# A helical minibinder against the hydrolase YesR

The binder covered a surface of the bacterial unsaturated rhamnogalacturonyl hydrolase YesR where largely nonpolar helix faces met neighbouring loops, with acidic side chains along the edge.

Target sequence: MGVCSPAVERYLTGVLKNQVDALVSLQAKSGMWHTLVDDPGSYEEASATAGFAYGITKAVNMGILDASYKGAAEKALDAVLGCITEDGIVEQVSYGTPMGRESKDFYKEIPLQPMPYGQALAILFFMEWLNDGGK

Starting binder, 92 residues: GKENEKEKENLKKIKKALKQGIKQLKEMIKIFKKEMKRLKKKMDEGGGPSEEDILKFLVVEKMFDKAEEELEKSEKFLEKVDELMEELDEEE

Backbone model:
């Protein structure tokens, strides 16, 4: 955090705040975000919701955003928890995620991440939400 | 109280999602181990390793190392979730 000048840091913080303010204004009443963030007719999607909420929560924990921003993340927490099945699977994940056909070679479809994308983002968000970061 | 019951319910859901994620990670680790073993055998039997097989092995090895790191983090997080649930039981 001492890598860049204070002027650059203030600029980047301002850009972040503007992006987060825009996201908060577009958050659905459910606490979710849509796949096309500014299109309320598009699908509400759990992985994007977890990802945005993770970023907001982390920024608050790092002291970049004040604690009032966690309200949006709390609404998202409630929504994402509602997407979890009895078996712990996070549903309402983006359609079009490459799952590959069973007829394809496994090597061509080895994922870049160890867990399915939506499951991993939800866990990452939960980790950050329960983090003592400000401690 | 009613808010402690909500927090416990939330932690139970988080625990379910975390256990599912750990299961998925363990399955991926098995797949990565099997693939590394296959590539190593192919490179030993083919009259010397090809550049393509070496690159594939290095990618899978990096993914395996990453998956093991995430598994360790996830298992530590599971311990924290259990501790938080225990603390809520003690507060009641």
């Amino acid at each position: 955090m001492g890598v860049c000048s204070p002027a650059v840091e203030r600029y980047l913080t301002g850009v972040l705040k503007n992006q987060v303010d825009a996201l908060v204004s577009l958050q659905a009443k459910s606490g979710m975000w849509h796949t096309l963030v500014d299109d309320p007719g598009s699908y509400e999607e759990a992985s994007a919701t977890a990802g945005f909420a993770y970023g907001i929560t982390k920024a608050v924990n790092m002291g970049i955003l004040d604690a009032s921003y966690k309200g949006a993340a709390e609404k998202a927490l409630d929504a994402v928890l509602g997407c979890i099945t009895e078996d712990g699977i996070v549903e309402q994940v983006s359609y079009g995620t490459p799952m590959g056909r069973e007829s394809k070679d496994f090597y061509k479809e080895i994922p870049l991440q160890p867990m399915p994308y939506g499951q991993a983002l939800a866990i990452l968000f939960f980790m950050e939400w329960l983090n003592d970061g400000g401690k | 109280g009613k808010e402690n019951e909500k927090e416990k319910e939330n932690l139970k859901k988080i625990k379910k999602a975390l256990k599912q994620g750990i299961k998925q990670l363990k399955e991926m680790i098995k797949i990565f181990k099997k693939e590394m073993k296959r590539l190593k055998k192919k490179m030993d039997e083919g009259g010397g390793p090809s550049e393509e097989d070496i690159l594939k092995f290095l990618v899978v090895e990096k993914m395996f190392d990453k998956a093991e790191e995430e598994l360790e983090k996830s298992e530590k997080f599971l311990e924290k979730v259990d501790e938080l649930m225990e603390e809520l039981d003690e507060e009641e």

The binder's first helix ran from the target's L81, F126 and L130, past I84, G88 and Q119, to the stretch around P114. Its second helix touched that stretch and the target's F126, M127 and L130. All structures were computed, and every effect on binding came from a calculated interface score rather than an experiment. Each trial made substitutions in the current lead, the best binder so far, initially the starting design.

## 1. Positions 25 and 28

L25G/M28K left predicted binding about the same. The binder's L25 had rested on the target's P114 and M115, which glycine no longer held, while K28 traded methionine's contacts with P111 and P114 for M115. Losing this packing at no evident cost suggested that it contributed little. The starting design remained the current lead.

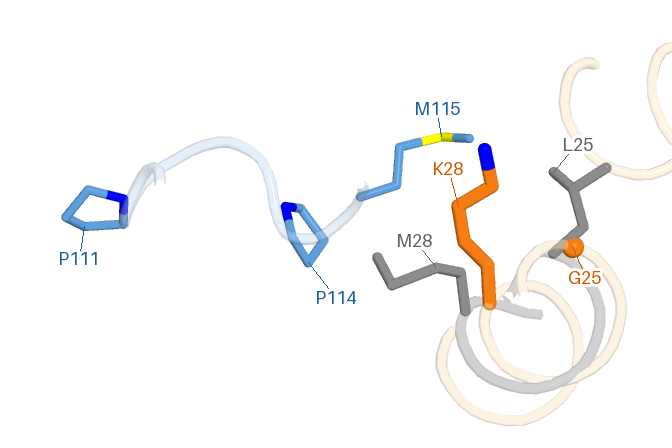
M28K and L25G near the target's P111, P114 and M115, with old side chains gray, new ones orange and target residues blue. Dashes in these pictures mark polar contacts in a single prediction; the description keeps to bonds found in a majority of the models.

## 2. Positions 20 and 25

Q20M/L25N came out level in the prediction and was not kept. Methionine preserved glutamine's packing on the target's G88 and I89 and added D87. The polar N25 lost P114 and M115, again suggesting that leucine was dispensable there.

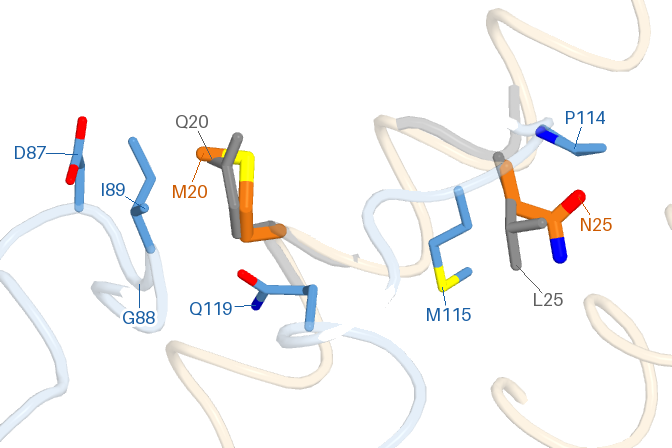
Q20M and L25N with the target's D87, G88, I89, P114 and M115.

## 3. Positions 67 and 77

A67V/F77W was neither favored nor disfavored by the calculation. Valine lost alanine's contact with the target's P114. The larger ring at binder position 77 kept M127 and exchanged F126 and L130 for I123, rearranging the nonpolar packing without evident benefit. The current lead stood.

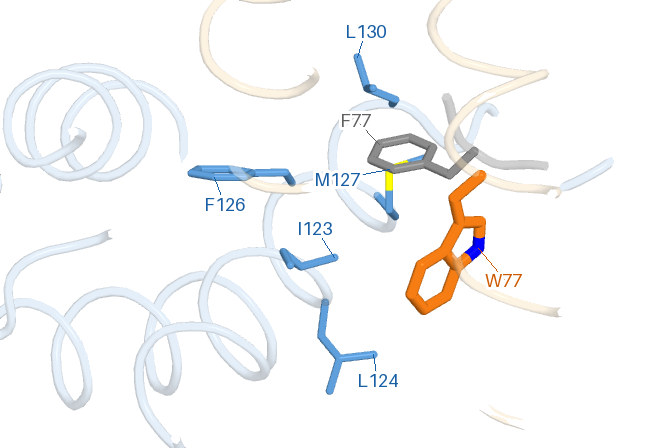
F77W beside the target's I123, F126, M127 and L130.

## 4. Positions 10 and 38

With N10R/R38E, predicted binding was stronger. Asparagine had packed only on the target's L81. Arginine lay along E74, L77 and L81 and formed salt bridges with E74 and D78, its long stem and charged tip suiting a nonpolar patch with an acidic rim. This was the likelier source of the gain, since binder position 38 had no steady contact before or after. The variant became the current lead.

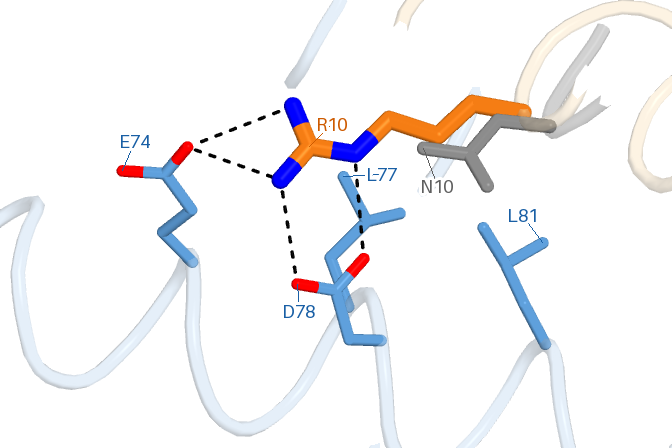
N10R with the target's E74, L77, D78 and L81.

## 5. Positions 13 and 63

K13Y/M63N made no clear difference to the score. Tyrosine retained lysine's packing on the target's L81 and added I84, while binder position 63 only grazed the target with either side chain. Neither substitution was carried forward.

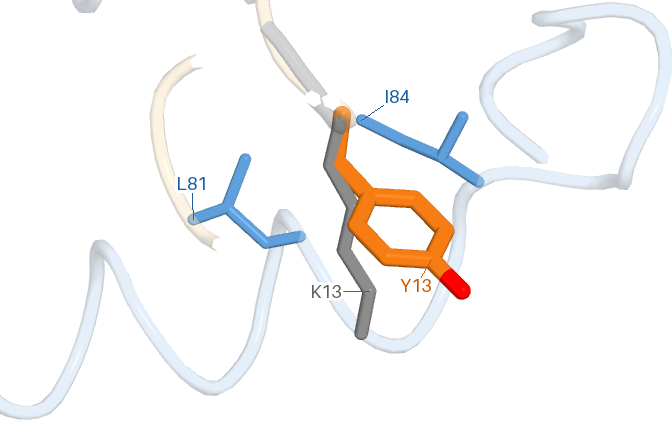
K13Y beside the target's L81 and I84.

## 6. Positions 10, 17, 25 and 55

R10K/A17N/L25N/L55R was a far poorer predicted binder and was dropped. Lysine kept the target's D78 and L81 but lost E74 and L77. N17 gained packing on F126 and a hydrogen bond to the G88 backbone, but lost alanine's backbone hydrogen bond to Q119. L25N had been tolerated in trial 2, and binder position 55 made no steady contact, so positions 10 and 17 were the likelier causes.

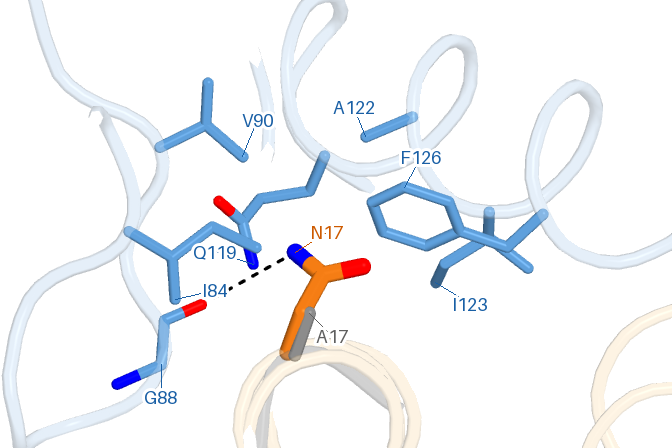
A17N among the target's I84, G88, Q119 and F126.

## 7. Positions 11, 14, 56 and 63

L11M/I14W/K56M/M63V fell far behind in the prediction and was discarded. The binder's L11 had packed on the target's L130, I14 on F126 and K56 on I110, but the variant could not be placed reliably. Tryptophan may have been too bulky for isoleucine's place, although no substitution was isolated.

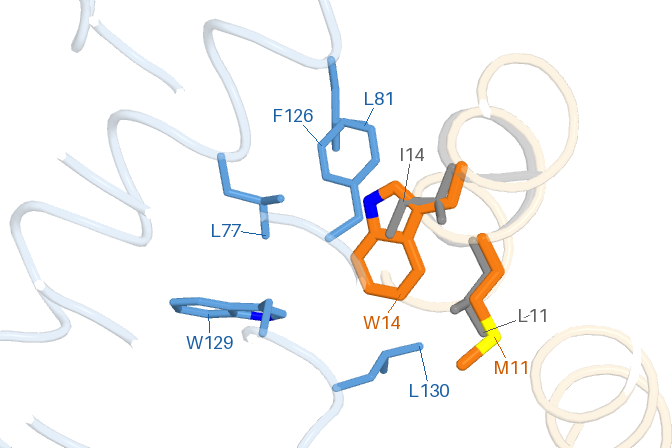
I14W and L11M near the target's L81, F126 and L130.

## 8. Positions 6, 17, 20 and 63

The calculation disfavored K6H/A17N/Q20W/M63Y, leaving the current lead in place. N17 added hydrogen bonds to the target's G88 and Q119, W20 reached Q119, and Y63 packed on L112. Histidine lost lysine's faint contact with E74 and D78, and the binder's Q24 left P116. The contacts did not readily explain the decline, but A17N had now appeared in two weaker variants.

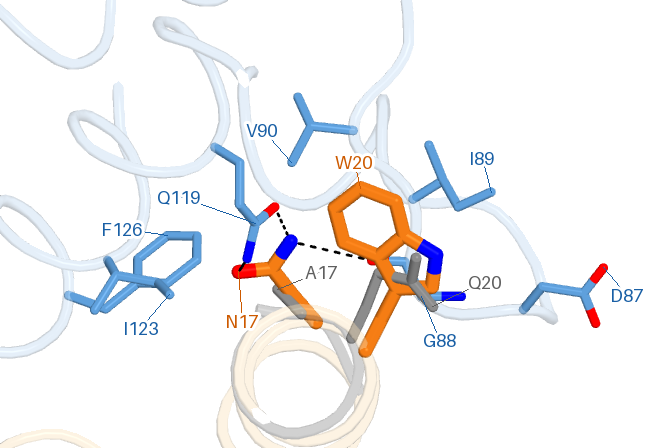
A17N and Q20W with the target's G88, I89, Q119 and F126.

## 9. Positions 17 and 25

Predicted binding was much weaker with A17L/L25K, which was set aside. Leucine kept the target's I84 and added V90, A122, I123 and F126, but the backbone hydrogen bond to Q119 disappeared. K25 lost M115, a contact that had seemed expendable. A larger residue at binder position 17 probably kept the helix from seating closely, despite touching more of the target.

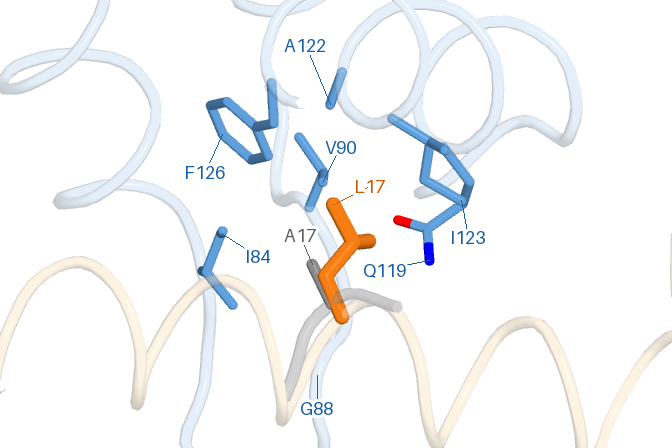
A17L among the target's I84, V90, Q119, A122, I123 and F126.

## 10. Positions 16 and 17

K16Y/A17R was far inferior by the score and was not kept. No dependable binding arrangement emerged. Tyrosine could not reproduce lysine's salt bridge with the target's E86, and arginine put a long, charged chain where alanine had fitted against I84. Either could have been responsible.

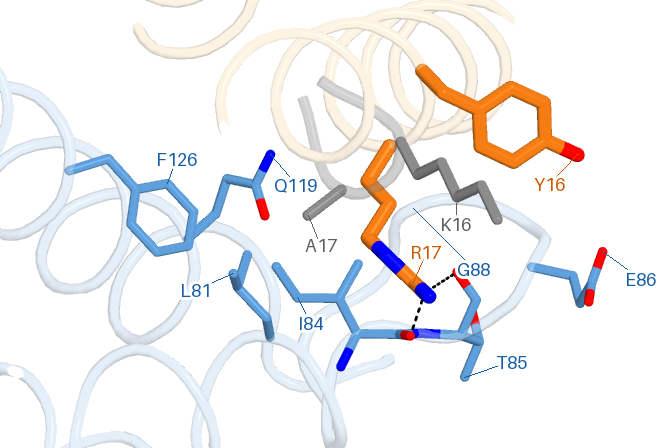
A17R and K16Y near the target's I84, E86, G88 and Q119.

## 11. Positions 14 and 18

I14Q/L18W was strongly disfavored by the calculation, and the current lead stayed. The binder's I14 and L18 had packed on the target's F126 and I123, whereas the variant's position was uncertain. A polar amide and a bulky ring plausibly suited this nonpolar face less well than compact aliphatic side chains.

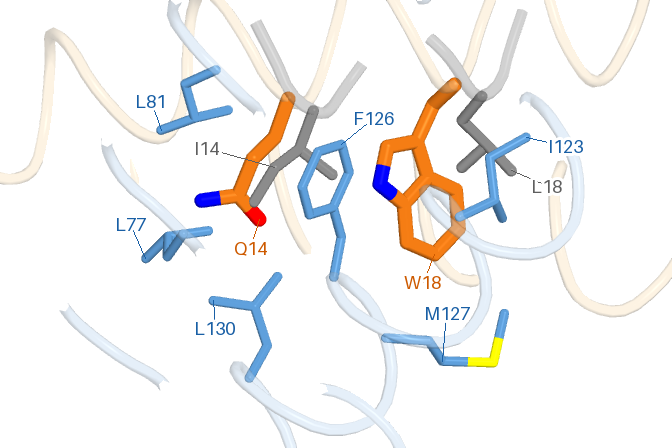
I14Q and L18W near the target's I123, F126, M127 and L130.

## 12. Positions 7 and 74

E7Y/S74D came out ahead in the prediction and became the current lead. Glutamate had made no steady contact, but tyrosine packed on the target's K135, and the binder's R10 gained packing and a hydrogen bond to that residue's backbone. D74 only brushed M115, I123 and M127. Extending the interface to K135 probably helped, although the substitutions were not tested separately.

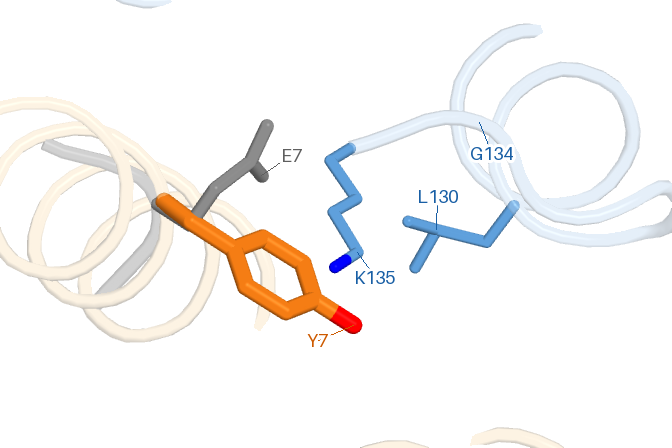
E7Y beside the target's L130, G134 and K135.

## 13. Positions 14, 28, 35 and 56

I14N/M28L/E35W/K56Y gave much weaker predicted binding and was dropped. The model could not settle on a placement. The binder's M28 had packed on the target's P114, while E35 and K56 had been marginal. Suspicion fell on the loss of I14 against F126, since each variant replacing it had fared similarly, though always alongside other substitutions.

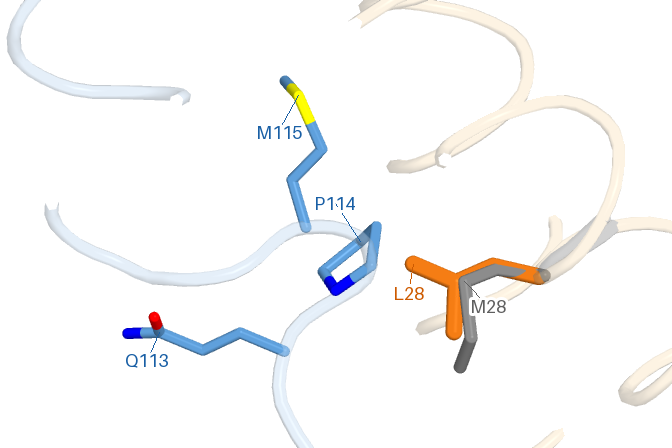
M28L near the target's Q113, P114 and M115, with the variant laid onto the earlier design's pose.

## 14. Positions 1, 18, 20 and 77

G1S/L18I/Q20Y/F77N was superior by the score and became the current lead. I18 kept the target's I123, Y20 added Q119 to G88 and I89, and S1 made no steady contact. N77 retained only M127 from phenylalanine's broad packing. The binder shifted, bringing its I14 onto the target's L130 and its K80 and V81 onto M127, while its A17 left I84 and its Q24 left P116. The gain may have reflected this reseating and could not be assigned to one substitution.

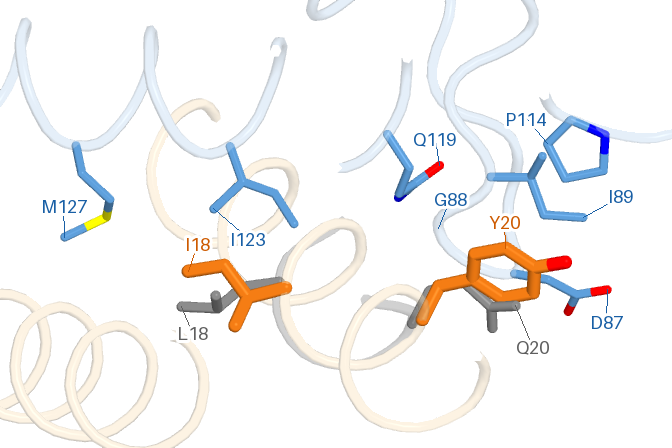
Q20Y and L18I with the target's G88, I89, Q119 and I123.

## 15. Positions 10, 13, 16 and 80

R10Q/K13D/K16R/K80L was a poorer predicted binder and was not adopted. Glutamine kept only the target's L81, losing the salt bridges to E74 and D78 and the contacts with L77 and K135. D13 scarcely reached L81, R16 exchanged the E86 salt bridge for hydrogen bonds to the backbone of I84, T85 and E86, and L80 stayed on M127. Reduced charge pairing with this acidic edge was a plausible cause.

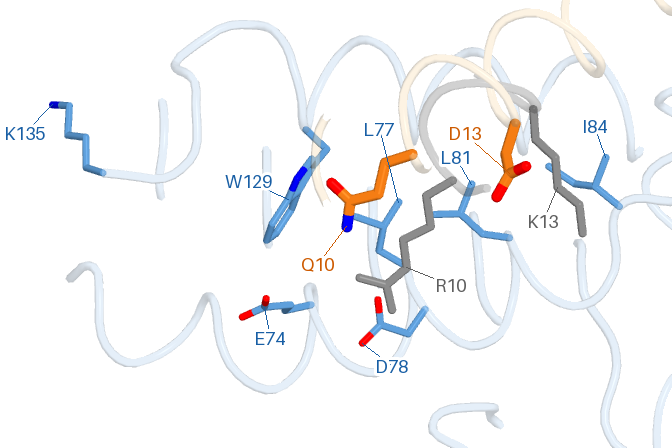
R10Q and K13D with the target's E74, L77, D78, L81 and K135.

## 16. Positions 21 and 48

Predicted binding was essentially unchanged by G21K/G48E. Glycine had only grazed the target's Q119 and I123, whereas K21 packed on M115, A120 and I123. The binder's loop position 48 still had no steady contact. The added packing brought no evident advantage, and the current lead stood.

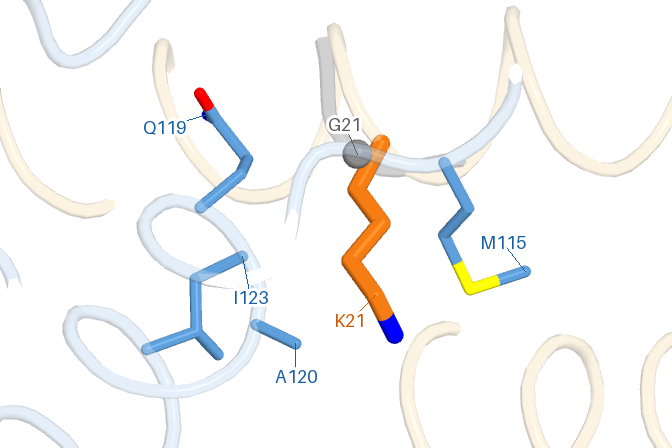
G21K among the target's M115, Q119, A120 and I123.

## What the predictions favored

The best design came from trial 14 and carried G1S/E7Y/N10R/L18I/Q20Y/R38E/S74D/F77N. It was a far better predicted binder than the start, with a confidently modelled interface.

Final binder: SKENEKYKERLKKIKKAIKYGIKQLKEMIKIFKKEMKELKKKMDEGGGPSEEDILKFLVVEKMFDKAEEELEKDEKNLEKVDELMEELDEEE

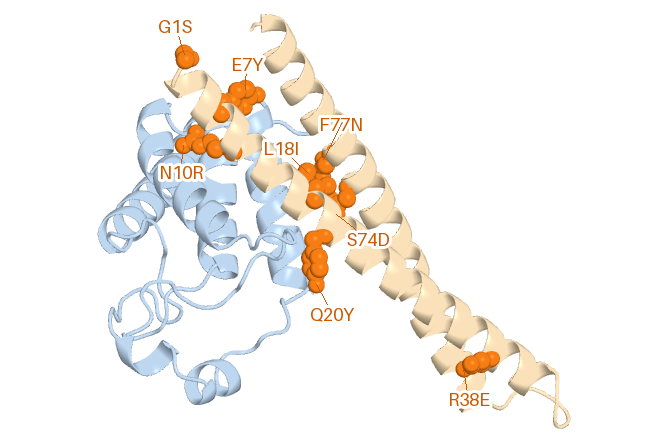
The final complex, with the target pale blue, the binder pale orange and side chains that differ from the start as orange spheres.

As far as combined substitutions could show, the predictions favored a first helix with compact nonpolar residues at its centre: L11, I14 and I18 against the target's L130, F126 and I123. Binder position 17 did best as alanine, with its backbone bonded to the target's Q119. At the acidic edge, arginine suited position 10, bridging the target's E74 and D78, and lysine at 16 paired with E86. Tyrosines at binder positions 7 and 20 accompanied gains, covering the target's K135 and its G88, I89 and Q119. The second helix contributed packing on the target's M127 and L130 and needed no aromatic ring at position 77.

The changes to avoid were enlarging binder position 17, putting bulky or polar residues at 14, and replacing R10. Packing near the target's P114 appeared dispensable, and extra contacts alone did not ensure stronger predicted binding.